# Fitting a helical minibinder to a VOC family protein

Exposed strands and proline-rich loops pose a mixed chemical problem: a binder has to cover nonpolar surface while accommodating backbone polar groups and nearby charges. Here that site belongs to a VOC family protein, and the binder is an 85-residue helical miniprotein.

Target sequence: MTIAAPIFTDALQVAVIVRDLDAAVRRYTHEYGVGPWAILEFNPDTVSDMVIDDAPASYAMRLAVANIGRLQIELIEPLDDTSIYAKHLAEHGQGLHHVALAVDDYSRAEQALRAKGHRIIMGGNHNGVTYSYFSTDDDLGFPVELYSAPPRGKPDAVYPPEAELGGT

Starting binder: MKLTEELKEEALKLAEKYQKGMVNTMFYLIDTGQALELLATVKRGIESNKETAKRYGEDSPEHKEMLKEFEKLKKNLEEHIKKNK

Predicted complex (target, then binder):
């Protein structure tokens, strides 16, 4: 019995579903010292090729990302009731949802996960970067998120605002 | 306070070279063009990586070179901010 060839090469992000993004960002920043944050909204105007269960769909959320050491923390507030984030919030309340993992080659990793019987349960393309959530919860305990490239784009906001960074 | 194009290019080169979780937030912050936000992220990343190296004995040449390059970026950001206060 041997270790299988690796699919994943690093852990990039853990994501937490929250009810109120602004309140969560402020709490992480001012009470727990996590920041600064880049804040974005994903919706059909900012993301192309949206899918749910491998079929075209529409969904919306606000998100904020920051680092704790080498790991990105993502906070997500659903803005609809159709996304996997909204379903998580309805079934479990706020909490940990998914892990984003690095791969050497997105297409090869997608093929490997599909060969294991997994499907894309949600995804889209933001600024030329595909993000995809896979149905790995039963196998791994969480949905795996893969990116086709490092995510980019000018965020809608940053937190704390620049004026406050020198004072705290 | 805005990044110069030179600082954006320096930061982008490091972000692309190392492409890890810390770096993914850097891409967003480089794209804002905001010097204080980028500096805050770089400083926290350096501090965390030094503490991890000290705690767990990380001393590979690759890790040391990475830290050296980010320290240079930090210094250049700090000088830029000081000049433009």
């Amino acid at each position: 019995m041997t270790i299988a060839a690796p699919i994943f090469t690093d852990a990039l992000q853990v994501a937490v579903i929250v009810r109120d993004l602004d309140a969560a960002v402020r709490r992480y920043t001012h009470e727990y010292g996590v920041g600064p944050w880049a804040i974005l909204e994903f919706n059909p105007d900012t993301v192309s090729d949206m899918v749910i269960d491998d079929a075209p769909a529409s969904y919306a959320m606000r998100l904020a990302v920051a680092n704790i050491g080498r790991l990105q923390i993502e906070l997500i507030e659903p803005l609809d009731d159709t996304s996997i984030y909204a379903k998580h919030l309805a079934e479990h309340g706020q909490g940990l949802h998914h892990v984003a993992l690095a791969v050497d080659d997105y297409s090869r990793a997608e093929q490997a996960l599909r060969a294991k019987g997994h499907r894309i349960i949600m995804g889209g393309n933001h600024n030329g970067v595909t993000y995809s959530y896979f149905s790995t919860d039963d196998d791994l305990g969480f949905p795996v998120e893969l990116y086709s490239a490092p995510p980019r784009g000018k965020p809608d906001a940053v937190y704390p605002p620049e004026a406050e960074l020198g004072g705290t | 306070m805005k990044l110069t194009e030179e600082l954006k290019e320096e930061a982008l080169k490091l972000a692309e070279k190392y492409q890890k979780g810390m770096v993914n937030t850097m891409f967003y912050l480089i794209d804002t063009g905001q010097a204080l936000e980028l500096l805050a992220t770089v400083k926290r990343g350096i501090e965390s990586n030094k503490e991890t190296a000290k705690r767990y004995g990380e001393d590979s040449p690759e890790h040391k070179e990475m830290l050296k390059e980010f320290e240079k970026l930090k210094k250049n950001l700090e000088e830029h901010i000081k000049k433009n206060k």

All structures and binding changes come from a computer model's assessment of each variant's interface, not from measurement. Each round edits the baseline, the best binder so far.

## Round 1

What does E37Y do in the binder's third helix?

Prediction: The edit is computed to be strongly favorable and enters the baseline. Glutamate rests against target V158 and L165. Tyrosine keeps both contacts, reaches target P36 and E162, and hydrogen-bonds to the backbone of P160 and E162. A ring with a polar tip probably suits this mixed surface better than an acid does.

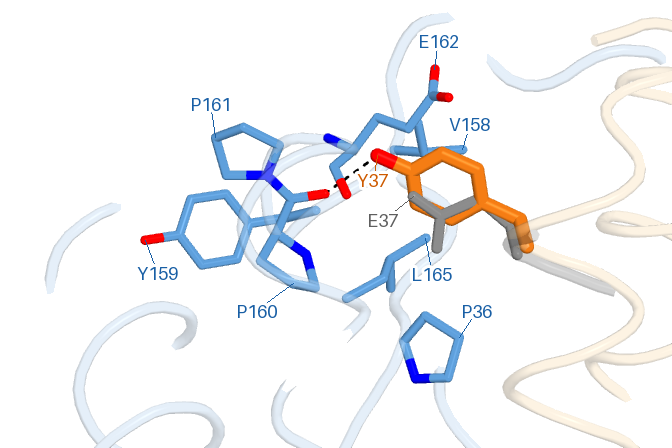
E37Y, with the old side chain gray and the new one orange, among target P36, V158, P160, E162 and L165 in blue. These views use one predicted model apiece and draw its polar contacts as dashes; only those that persist from model to model count as bonds in the text.

## Round 2

How does L36F/Y37L fare in the same helix?

Prediction: The pair is computed to be unfavorable and is dropped. F36 extends leucine's contact with target E162 to L165 and G166. L37 touches the same residues as tyrosine but loses both backbone hydrogen bonds. That loss is a plausible cause, although the edits are not separated.

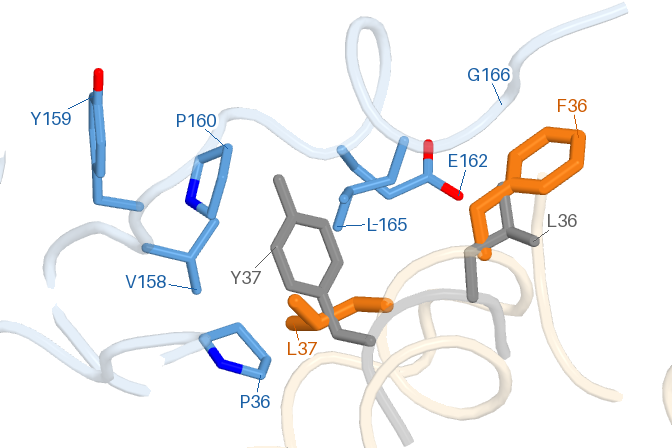
L36F/Y37L beside target P36, V158, E162, L165 and G166.

## Round 3

What follows from F27Q in the second helix?

Prediction: Glutamine is computed to be unfavorable, so F27 stays. Phenylalanine lies against target P150 and R152, whereas glutamine retains only R152. A polar amide is probably a poorer partner for this proline-rich loop.

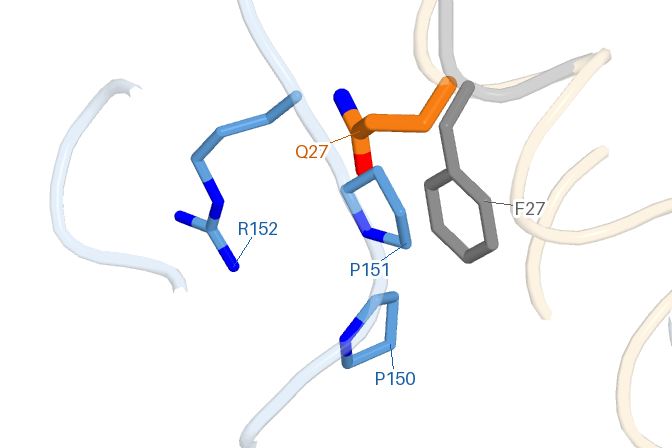
F27Q beside target P150, P151 and R152.

## Round 4

Does M22V/V23Y/L36H shift the balance?

Prediction: The combination is computed to be neutral, and the baseline stands. V22 gives up methionine's contact with target P150. In the adjoining loop, Y23 finds no lasting partner, where valine meets target L12, Q72, Y147 and P151. H36 adds a hydrogen bond to target E162. Either the lost contacts matter little or the effects cancel.

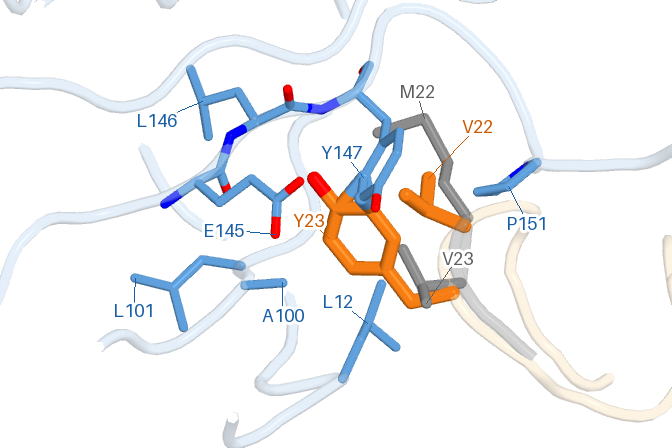
M22V/V23Y with target L12, Y147 and P151.

## Round 5

What is the effect of F27D/D31W/A40Y, spanning the second and third helices?

Prediction: Together they are computed to be strongly unfavorable and are discarded. D27 loses the ring's contacts with target P150 and R152. W31 forfeits a salt bridge to target R152 and a hydrogen bond to the G153 backbone. Y40 reaches beyond target P36 to L165 and T168. A disrupted grip around target R152 may explain the decline, but no single edit can be blamed.

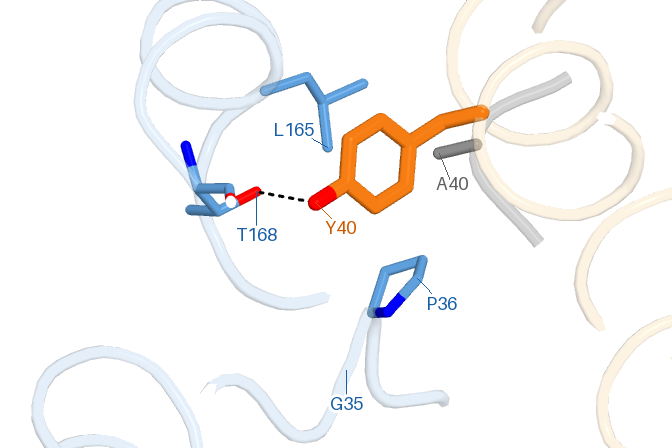
A40Y near target G35, P36, L165 and T168.

## Round 6

How does M22V/F27I/D31N compare?

Prediction: The computed effect is neutral, so none is kept. V22 moves from target P150 to N67 and R70, while I27 trades target P150 and R152 for P151. N31 loses the salt bridge but still hydrogen-bonds to target G153. Nonpolar contact with a proline and this backbone bond may suffice here.

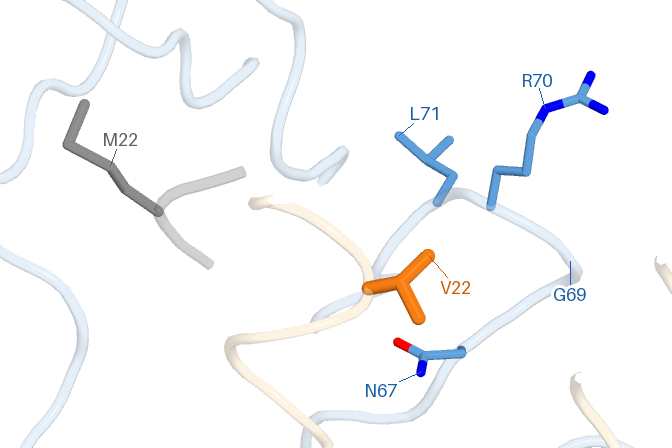
M22V near target N67, G69, R70 and L71, with the old binder laid onto the new pose.

## Round 7

What does M22F do at the end of the first helix?

Prediction: It is computed to be neutral, and methionine remains. Phenylalanine exchanges contact with target P150 for R70, and its backbone hydrogen-bonds to target N67 and R70. Neighboring binder V23 loses several contacts, perhaps offsetting the gains.

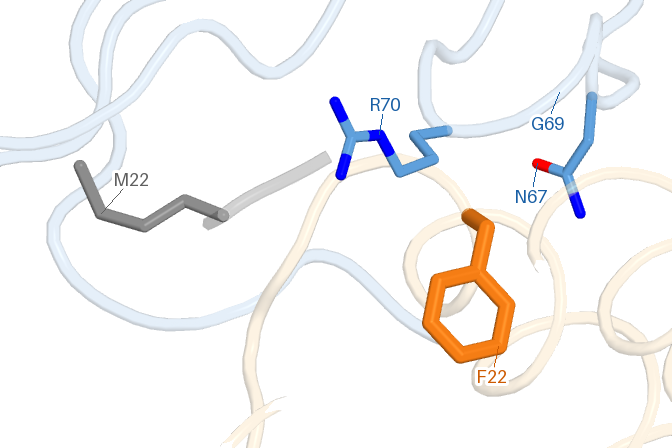
M22F near target N67, G69 and R70, with the old binder superimposed on the new pose.

## Round 8

What happens with T32Y in the second helix?

Prediction: Tyrosine is computed to be favorable and joins the baseline. Threonine touches only target P155, while the ring spans P155 and V158. Covering more nonpolar surface is the likely benefit.

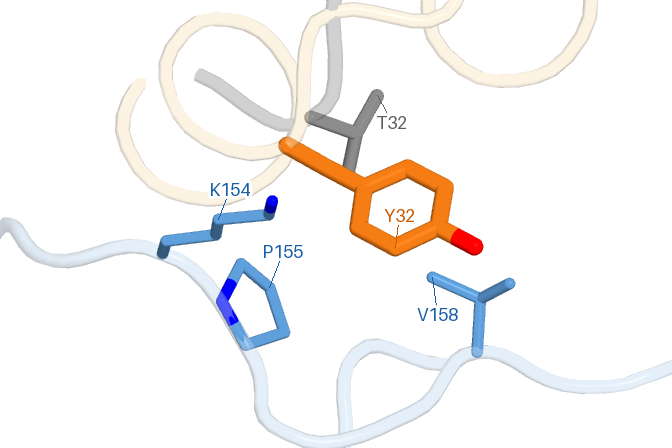
T32Y beside target K154, P155 and V158.

## Round 9

How does the third helix respond to L36K?

Prediction: The change is computed to be neutral and is not retained. Leucine contacts target E162 and T168; lysine gives up T168 and forms a salt bridge with E162. Such ion pairs often barely repay the cost of displacing water, which may apply here.

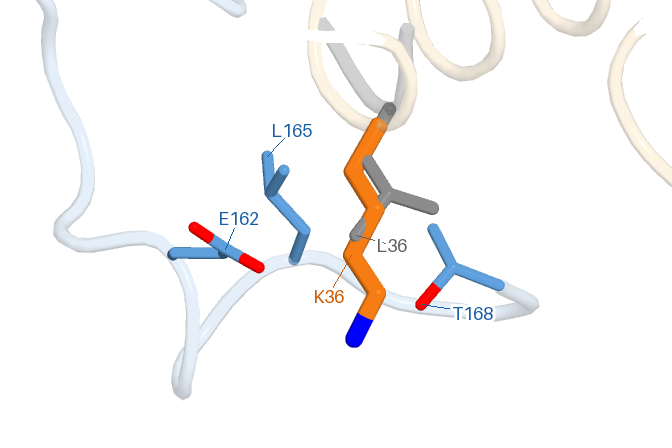
L36K near target E162, L165 and T168.

## Round 10

What comes of L36T/Y37V?

Prediction: This pair is computed to be unfavorable, leaving the baseline intact. T36 gains a hydrogen bond to target E162 but loses T168. V37 loses contact with target P36 and both of tyrosine's backbone hydrogen bonds. As in round 2, removing Y37 is the likelier cause, since an aliphatic side chain cannot replace its hydroxyl.

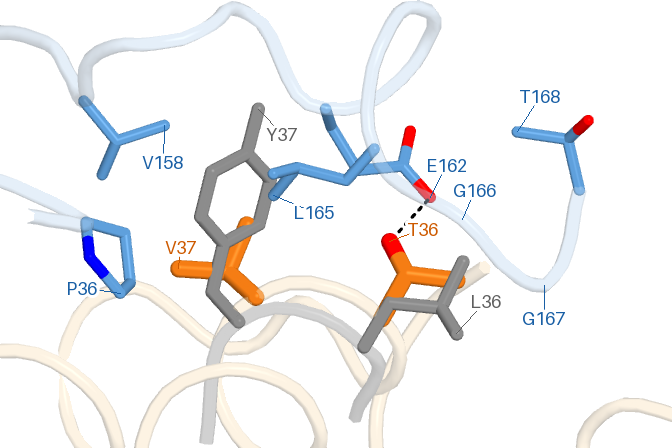
L36T/Y37V with target P36, V158, E162, L165 and T168.

## Round 11

How does A40S/T41F/T52Y fare along the third helix?

Prediction: The trio is computed to be favorable and is carried forward. T41 only grazes target P36 and N67, whereas F41 sits against both. S40 keeps alanine's contact with target P36, and Y52 has no consistent partner. The added packing points to F41, though its contribution is not isolated.

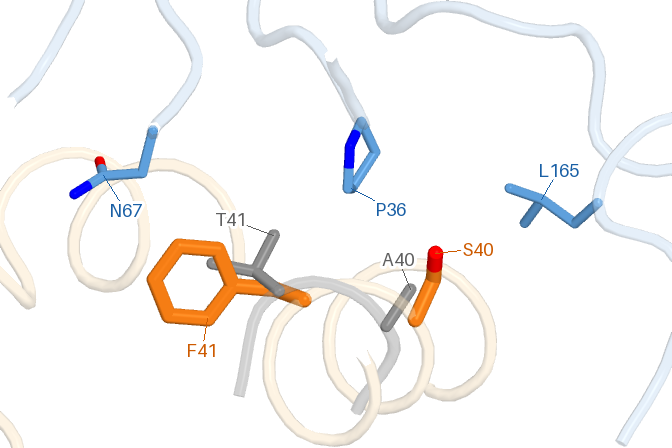
A40S/T41F near target P36, N67 and L165.

## Round 12

What does G21Y/V23G do where the first helix meets the loop?

Prediction: Computed to be favorable, the pair enters the baseline. Y21 replaces glycine's glancing contacts with packing against target R70, while G23 only brushes the target. Binder N24 now meets target P151, and binder Y52 meets target R70. A ring against arginine, a more flexible loop, or both may be responsible.

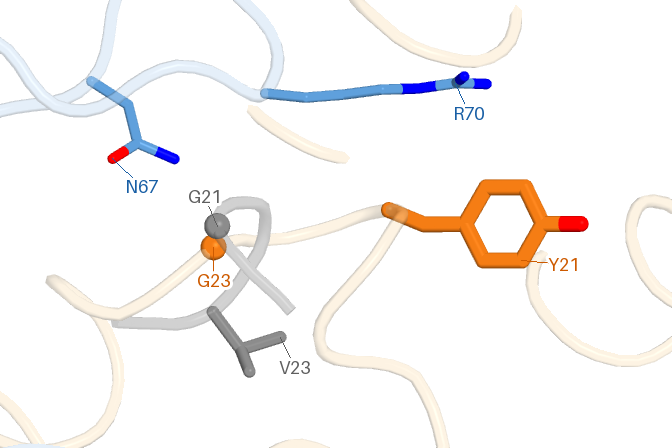
G21Y/V23G near target N67 and R70, with the old binder laid onto the new pose.

## Round 13

What happens when Y21F removes a hydroxyl?

Prediction: The edit is computed to be neutral, so Y21 stays. Both rings rest against target R70, suggesting that the hydroxyl contributes little.

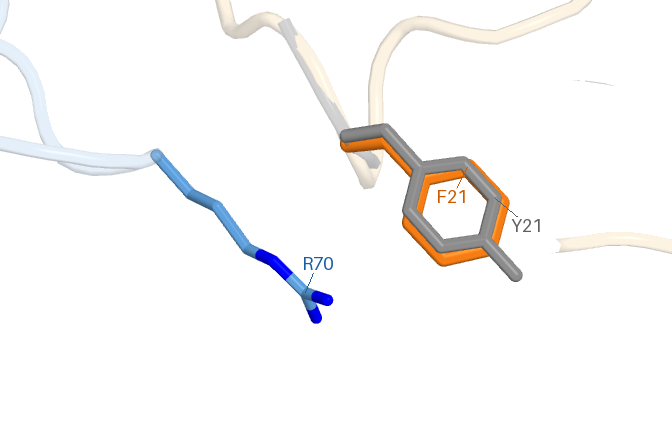
Y21F beside target R70.

## Round 14

How does M22F behave on the present baseline?

Prediction: Again its computed effect is neutral, and M22 is retained. Either residue hydrogen-bonds to target N67 through its own backbone, an interaction that needs no particular side chain.

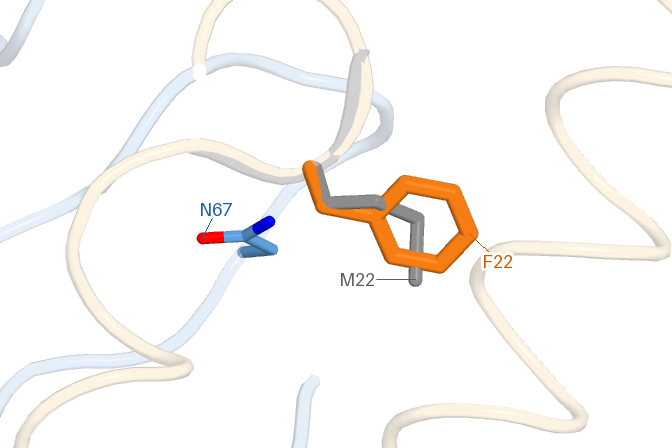
M22F beside target N67.

## Round 15

What is the result of F27L in the second helix?

Prediction: Leucine is computed to be neutral and is not adopted. It preserves phenylalanine's contacts with target P150 and R152. Set beside F27Q, this suggests that nonpolar character matters more here than aromaticity.

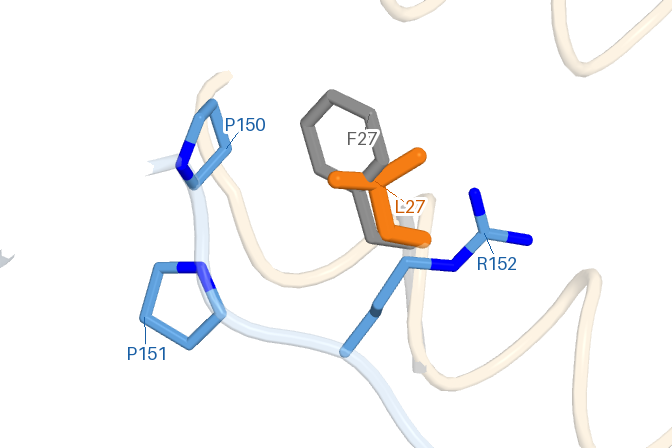
F27L beside target P150, P151 and R152.

## Round 16

What does T25Y do near the start of the second helix?

Prediction: The edit is computed to be strongly unfavorable, and threonine stays. T25 touches target V65 and hydrogen-bonds to N67 and Q72. Tyrosine swaps those bonds for others to the backbone of target P36 and A38 and packs more widely, but binder L12, Y28 and F41 each lose a contact. Its bulk probably disturbs a close fit against the strands.

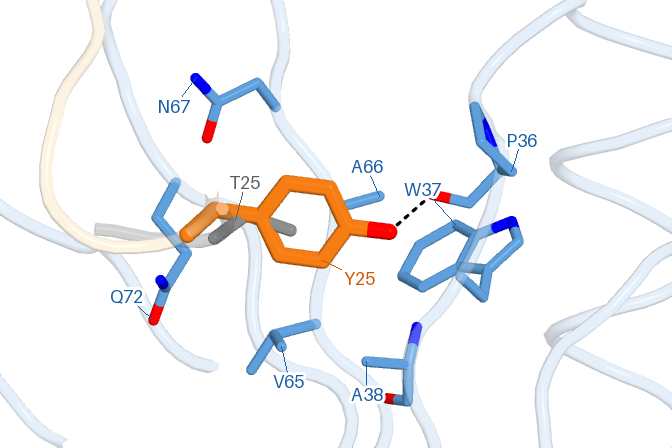
T25Y among target P36, A38, V65, A66, N67 and Q72.

## What the target wants

The best design carries G21Y/V23G/T32Y/E37Y/A40S/T41F/T52Y, and its binding is computed to be far more favorable than the starting binder's.

Final binder: MKLTEELKEEALKLAEKYQKYMGNTMFYLIDYGQALYLLSFVKRGIESNKEYAKRYGEDSPEHKEMLKEFEKLKKNLEEHIKKNK

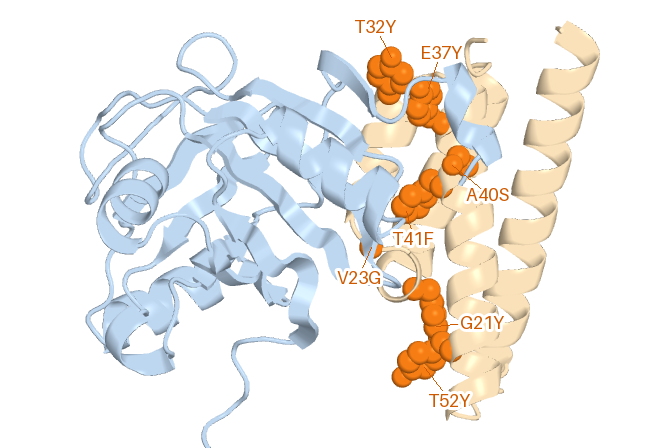
The final complex, with the target pale blue, the binder pale orange and side chains that differ from the start as orange spheres.

The predictions favor tyrosine at binder position 37, where it combines packing with hydrogen bonds to the target backbone, and at 32, where it spans target P155 and V158. They also favor a small, polar threonine at 25 and a nonpolar phenylalanine or leucine at 27. Rings at 21 and 41 appear helpful, though each arrives with other edits. Binder Y28 lies across target A38, L40 and V65, and binder R44 bonds to the backbone of target G33 and G35, but neither is varied.

Binder positions 22 and 36 appear tolerant, and 31 seems to accept aspartate or asparagine, both of which bond to target G153. The predictions argue against a bulky ring at 25, a polar or acidic residue at 27, and an acidic or aliphatic residue at 37.